How does a nanobody grip a surface where greasy side chains lie among charged ones? This site on a bacterial DUF6922 domain-containing protein mixes leucines, valines and aromatic rings with acidic and basic residues, spread over helices and loops. Covering the first kind releases water, while covering the second can strand a charge without a partner.

The target sequence is: MEFNKNLFWDVQVETLDLEKHARFIIERVVSRGNRQDWQLLKRVYGKERIRDEAVRIRSLDKKTVSFLSVYLGLEKAEFRCCS

The starting nanobody is: QVQLQESGGGLVAAGGSLRLSCAASGNISLNNALGWYRQAPGKERELVASILGAAYTKYADSVKGRFTISRDNAKNTVYLAMASLKPEDTAVYYCAARTRLRFFTPLTTPGEADYWGQGTQVTVSS

Predicted structure:
């Protein structure tokens, strides 16, 4: 199981660092990934790390915020994109 | 620089269980793929189980359902829990690490690993 390589068309994947680029990877997957990409993201980072990064993302569309709000058990106002 | 030290090998009866540990030192993080390989006499070294990140795992078909790989980031340690052991599982077990990312995948072939432990013998008696 691998992330859809089309998610990262604009970068050389071998240069991505799971720690340093966590917010970028998480944002890309939750905004543009399919169900399989989402399942993989949860395995790579875990719910706690996804929560910590997602609330700090500057810009997320309404559909993505609604999805994450339910998944993480957070109010929309807790997301930087929406407060 | 990564150093890997295995422990927990030994002699066990068929149907028994063992837990291997691999203590890692140096610069190990979530971006490292970690894994267990094994080599029986006269055989090529083969993947047993690998993990990338928190829980992205891969298992050889021969061990699925019997073996579980896990990691403890606080202790910088990777484990292989082995259950329902068979004589065919007899081998030297090696811990391995890849520090380079390669499209977010766990370890597969031995050539992907950058660092290896010394190995620990597991012997399963019939």
């Amino acid at each position: 199981m691998e992330f859809n390589k089309n998610l990262f068309w604009d970068v050389q994947v071998e240069t991505l660092d799971l720690e340093k680029h966590a917010r970028f990877i998480i944002e890309r997957v939750v905004s543009r990934g399919n169900r399989q990409d989402w399942q993989l993201l949860k395995r790579v980072y875990g719910k706690e790390r996804i929560r910590d990064e997602a609330v700090r993302i500057r810009s997320l569309d309404k559909k993505t915020v609604s999805f994450l709000s339910v998944y993480l058990g957070l109010e929309k106002a807790e997301f930087r994109c929406c407060s | 620089q990564v150093q890997l030290q295995e422990s927990g090998g030994g002699l066990v009866a068929a149907g028994g269980s063992l837990r291997l540990s691999c203590a890692a030192s140096g610069n190990i993080s979530l971006n490292n793929a970690l894994g267990w390989y094994r080599q029986a006499p006269g055989k090529e070294r083969e993947l047993v189980a690998s993990i990338l990140g928190a829980a992205y795992t891969k298992y050889a078909d021969s061990v699925k359902g019997r073996f579980t790989i896990s990691r403890d980031n606080a202790k910088n340690t990777v484990y292989l829990a082995m259950a329902s052991l068979k004589p065919e599982d007899t081998a030297v077990y090696y811990c391995a690490a890849r520090t380079r990312l390669r499209f977010f995948t766990p370890l597969t072939t031995p050539g992907e690993a950058d660092y290896w432990g010394q190995g620990t013998q597991v012997t399963v008696s019939s």

Residues are numbered sequentially along each chain, not by an antibody scheme. Every structure and every effect on binding here is a computed prediction, not a measurement. Each mutant is made from, and compared with, the best design so far, called the parent.

## A54S and A55Y

In the binder's CDR2 loop, A54 and A55 form backbone hydrogen bonds with target V44 and R43, respectively. What happens when they become serine and tyrosine?

The mutant ranks lower and cannot be placed reliably on the target. Larger side chains may hinder the close approach of the two backbones, though either replacement could be responsible.

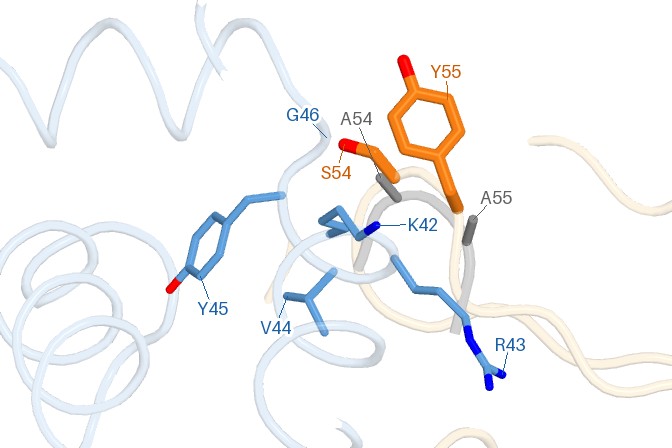
Binder A54S and A55Y beside target K42 through G46, with old side chains gray, new ones orange and target residues blue. Dashes in these pictures mark polar contacts in a single prediction; the discussion ignores those that don't recur across predictions.

## N31H and Y56F

Binder N31 hydrogen-bonds to target D17 and touches L18, while binder Y56 lies against target L40 and R43 and bonds to the backbone of M1. Can histidine and phenylalanine take over these jobs?

This pair is predicted to bind more weakly, with no dependable bound structure. Histidine changes the hydrogen-bonding geometry and phenylalanine lacks tyrosine's hydroxyl, but their effects cannot be separated here.

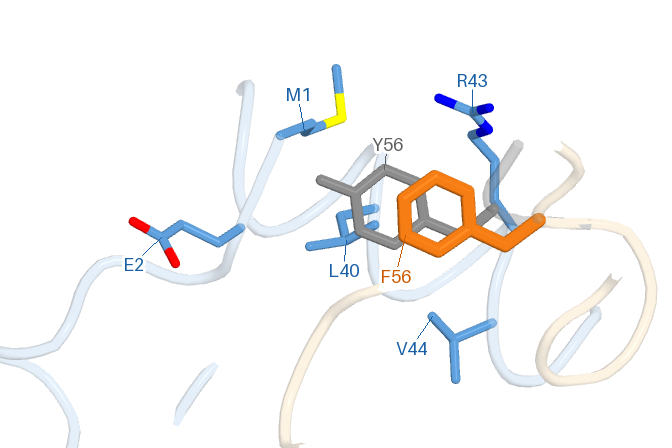
Binder Y56F with target M1, E2, L40, R43 and V44.

## L30S

L30, in the binder's CDR1, rests against target E19. Does a small polar serine suit that acidic neighbor?

The serine mutant is predicted to bind worse, and its placement is uncertain. Since this is the only replacement, leucine's nonpolar bulk probably matters even beside a charge.

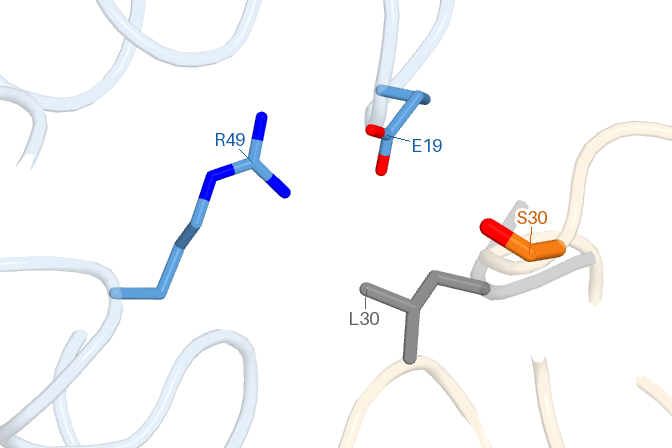
Binder L30S near target E19 and R49.

## Y56D and L101V

Binder Y56 contacts target M1, L40 and R43, and binder L101, in CDR3, touches target L16 and L18. How do an aspartate near the arginine and a shorter valine fare?

They rank lower, so the starting design remains the parent. With no trustworthy structure to inspect, one guess is that aspartate sits poorly against target L40, although valine's shorter reach could also contribute.

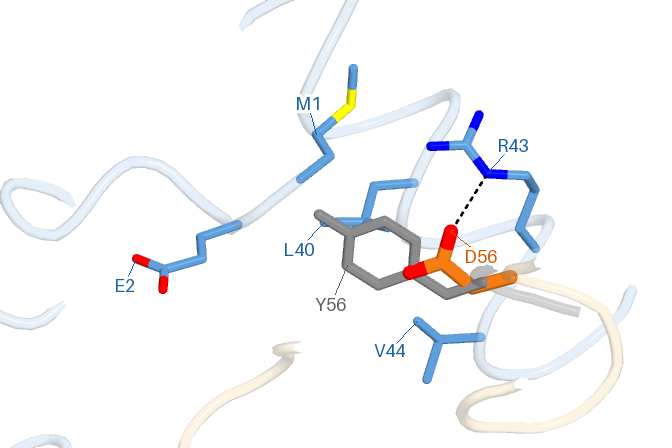
Binder Y56D among target M1, E2, L40, R43 and V44.

## S29N and A55S

Binder S29 only grazes target E19, and binder A55 pairs its backbone with that of target R43. What follows from slightly enlarging both, to asparagine and serine?

The mutant is predicted to bind more tightly and becomes the parent. Binder N29 now rests on target E19, S55 keeps the backbone bond, and neighboring A54 gains its own to target R43. Fuller CDR1 contact or a better seated CDR2 could explain the gain.

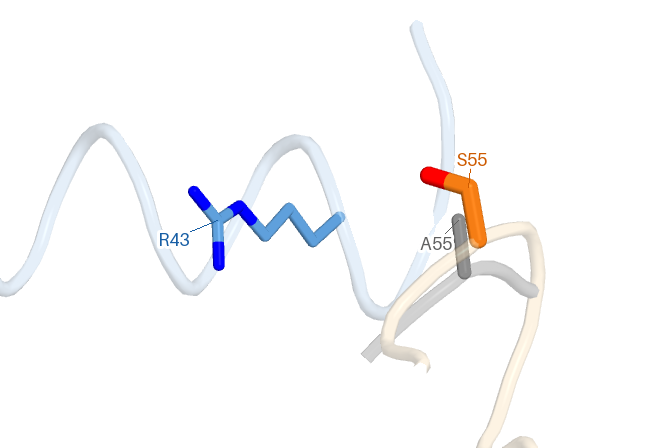
Binder A55S next to target R43.

## N32Y and F104I

Binder N32 has no lasting contact with the target, whereas binder F104 lies among target F3, L16, L18 and I25. What if the first gains a ring as tyrosine and the second loses one as isoleucine?

The result ranks higher, and both replacements carry forward. Y32 still makes no steady contact, and I104 touches target F3 and V13. These contacts do not explain the improvement; an effect on loop shape is possible.

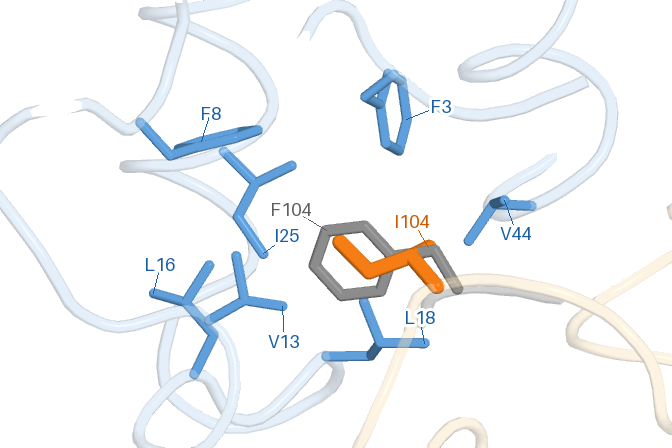
Binder F104I with target F3, V13, L16, L18 and I25.

## S55Q and L101S

Binder S55 holds target R43 backbone to backbone, and binder L101 leans on target L16 and L18. How does the interface respond to glutamine at 55 and serine at 101?

The ranking is essentially unchanged, and the parent stays. Q55 keeps the backbone bond, lies against target R43 and adds a hydrogen bond to the backbone of target K42. S101 loses steady contact, as does binder T105 with target E2, and binder A54 gives up its bond to R43. Gains and losses may cancel, or the leucine may contribute little.

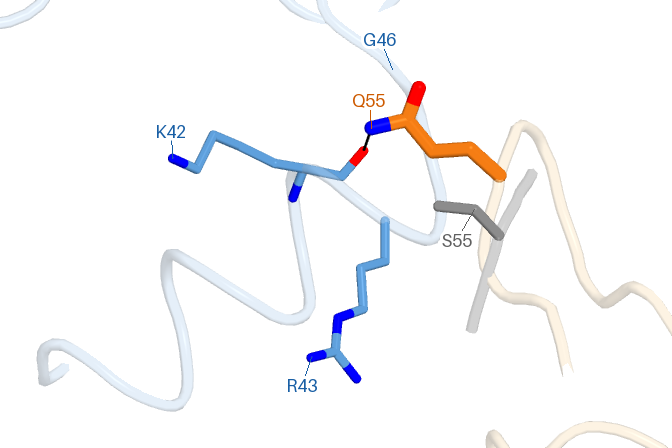
Binder S55Q beside target K42, R43 and G46.

## L30D and T105Q

In this parent, binder L30 nestles against target L18, E19 and Y45, with its backbone bonded to E19, and binder T105 touches target E2. Are aspartate and glutamine suitable here?

Predicted binding is much weaker, and no reliable complex emerges. Aspartate would remove nonpolar surface and set a negative charge beside target E19. That reading agrees with L30S, though T105Q may share the blame.

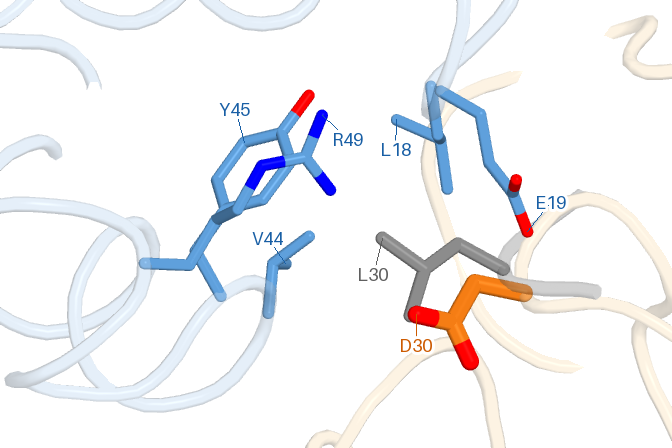
Binder L30D with target L18, E19, V44, Y45 and R49.

## S55T and L101E

Binder S55 bonds to the backbone of target R43, and binder L101 covers target L16 and L18. What do threonine and glutamate do at these positions?

The mutant ranks far lower. T55 keeps its backbone bond and adds another to target R43, while E101 finds no steady partner. Binder R102 picks up target E14, but binder Y56 loses its bond to target M1 and T105 leaves target E2. Since serine at 101 is tolerated alongside Q55, the likelier problem is a new negative charge near target D17 and the leucines, although threonine is not cleared.

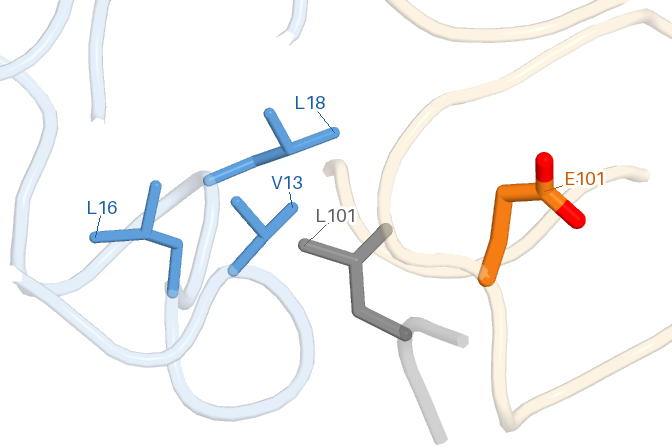
Binder L101E near target V13, L16 and L18.

## N31K and T105K

Binder N31 hydrogen-bonds to target D17 and the backbone of L18, and binder T105 sits by target E2. With an acid near each, what do two lysines bring?

This mutant is predicted to bind far worse and has no convincing position on the target. Lysine probably cannot reproduce the short amide's hydrogen bonds, whatever its charge offers, though the replacement at 105 may also cost something.

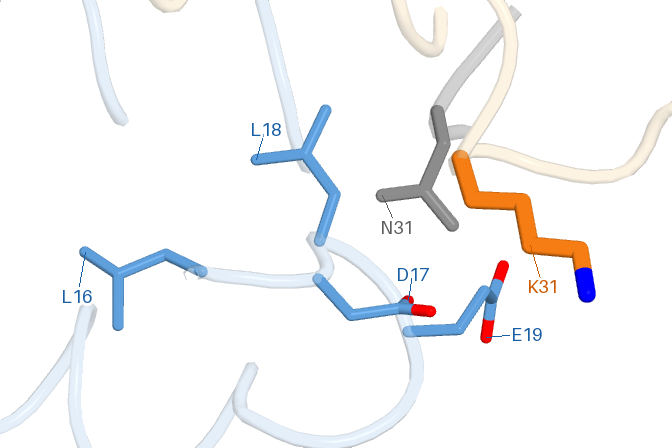
Binder N31K beside target L16, D17, L18 and E19.

## Y56L

Binder Y56 spreads over target L40, R43 and V44 and hydrogen-bonds to the backbone of M1. What happens with leucine, which has neither ring nor hydroxyl?

The mutant is predicted to bind much more tightly and takes over as parent. L56 retains target L40 and R43. The binder's CDR3 shifts too: F103 gains target F3 and F8, L101 moves from target L16 and L18 to D17, and T105 leaves target E2. A compact nonpolar residue may let the whole interface settle in a way that a ring or a charged aspartate would not.

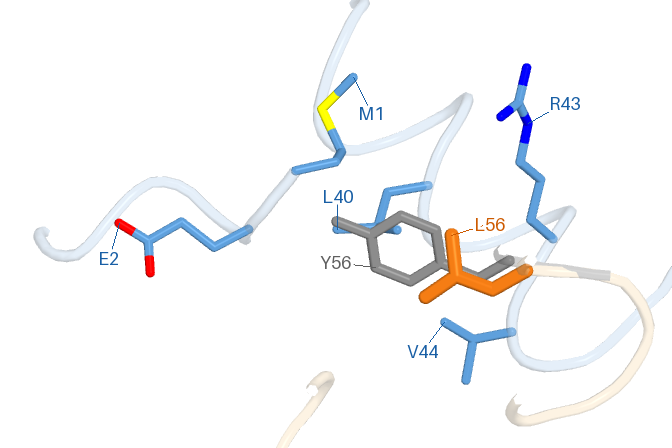
Binder Y56L with target M1, E2, L40, R43 and V44.

## N31H

Binder N31 still touches and hydrogen-bonds to target D17 and L18. How does histidine do when it is the only replacement?

It ranks far lower, leaving the bound arrangement unresolved. Together with the earlier histidine and lysine mutants, this suggests that the position depends on asparagine's size and its spacing of donor and acceptor.

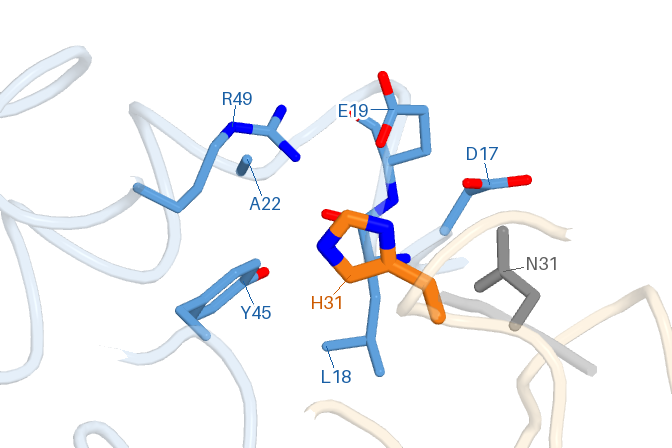
Binder N31H among target D17, L18, E19 and Y45.

## G53D and F103L

Binder G53 lightly brushes target R43 and V44, while binder F103 is surrounded by target F3, F8, V13, L16, L18 and I25. Can aspartate and leucine serve instead?

The pair is predicted to bind much more weakly, with no credible placement. Leucine may underfill the hydrophobic pocket, and any side chain at 53 may crowd CDR2 or restrict its backbone.

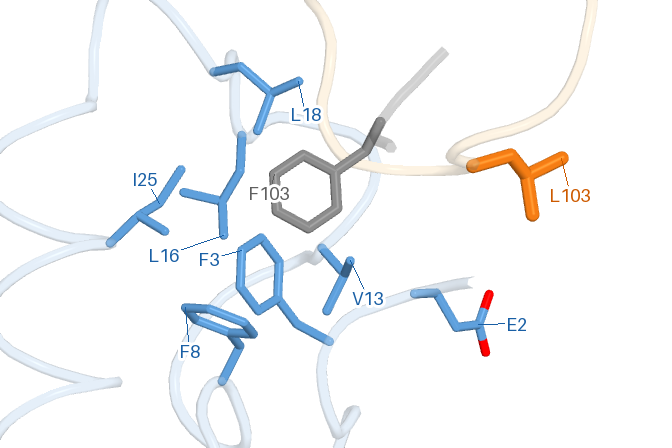
Binder F103L with target F3, F8, V13, L16, L18 and I25.

## G53F and F103Y

Binder G53 again starts at the edge of target R43 and V44, and binder F103 in the nonpolar pocket. What if both replacements are aromatic, phenylalanine at 53 and tyrosine at 103?

This mutant also ranks far lower, and its contacts cannot be assigned with confidence. Burying tyrosine's hydroxyl could be costly, as could fitting a ring in place of glycine. Both mutants at 103 also change 53, so neither position's role is isolated.

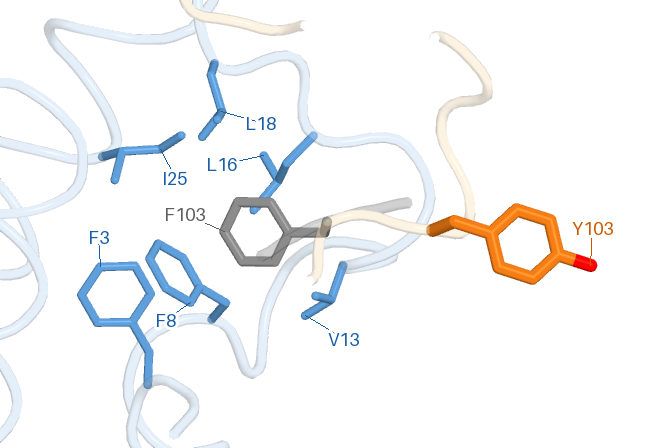
Binder F103Y, laid onto the parent's pose, with target F3, F8, V13, L16, L18 and I25.

## I104F and L107P

Binder I104 now contacts target F3, L40 and V44, and binder L107 has no consistent partner on the target. What comes of restoring phenylalanine at 104 and putting proline at 107?

Predicted binding is far worse. F104 touches target F3, V13, L16 and L18, while binder F103 loses target F3 and F8. Binder L101 trades target D17 for L16, and P107 makes no steady contact. The adjacent rings may compete for one pocket, or proline may distort the loop.

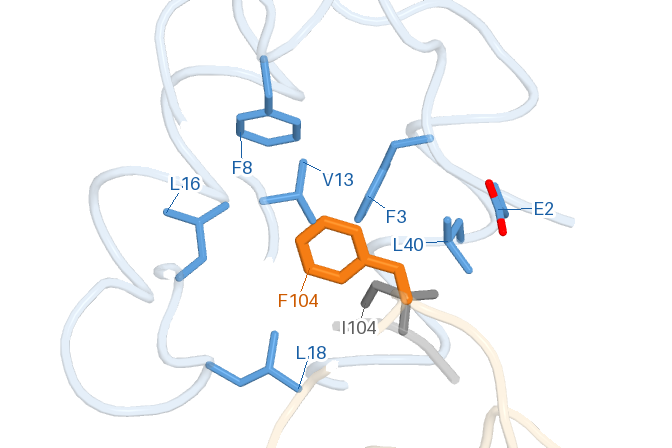
Binder I104F near target F3, F8, V13, L16, L18 and L40.

## S55G and I104F

Binder S55 bonds to the backbone of target R43 through both main chain and side chain, and binder I104 meets target F3, L40 and V44. How does phenylalanine at 104 fare with glycine at 55?

The mutant ranks lower, so the parent is kept. G55 retains only the main-chain bond, and binder L56 gains target V44. F104 reaches target F3, L18, I25, L40, L41, V44 and Y45, so broader contact alone does not predict tighter binding. The ring may fit less comfortably than isoleucine, or glycine may loosen CDR2.

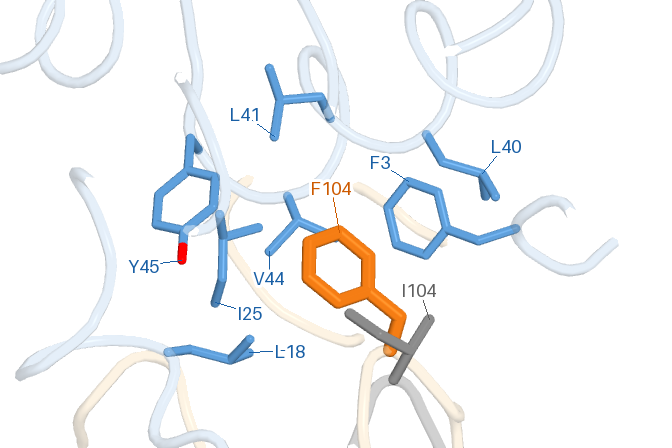
Binder I104F with target F3, L18, I25, L40, L41, V44 and Y45.

## What the predictions favor

The best design is the Y56L mutant, which also carries S29N, N32Y, A55S and F104I. It ranks far higher than the starting nanobody, and its interface is confidently modelled.

Its sequence is: QVQLQESGGGLVAAGGSLRLSCAASGNINLNYALGWYRQAPGKERELVASILGASLTKYADSVKGRFTISRDNAKNTVYLAMASLKPEDTAVYYCAARTRLRFITPLTTPGEADYWGQGTQVTVSS

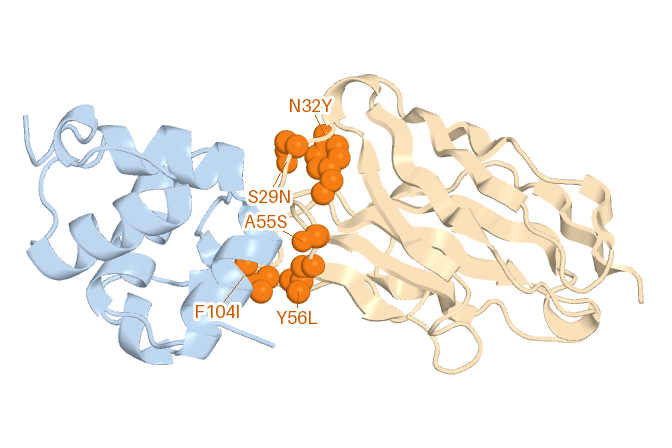
The whole final complex, with the target pale blue, the binder pale orange and side chains that differ from the start as orange spheres.

In the binder's CDR1, the predictions favor nonpolar L30 against target L18, E19 and Y45, and the small amide of N31 bonded to target D17 and L18. In CDR2, they favor small residues, G53, A54 and S55, along the backbone of target R43 and V44, followed by a compact hydrophobic L56 against target L40 and R43. Positions 30, 31 and 56 have the firmest support, because each is tested alone.

In CDR3, the preferred arrangement puts the ring of F103 in the target's hydrophobic pocket, with the smaller I104 beside it on target F3, L40 and V44. That evidence comes from paired replacements, as does the apparent tolerance for glutamine at 55 and serine at 101.

The predictions argue against small polar or acidic residues at binder position 30 and against histidine or lysine at 31. With less certainty, they also discourage acids at 56 or 101, bulk at 53, a second ring at 104, and lysines added simply because a target acid lies nearby.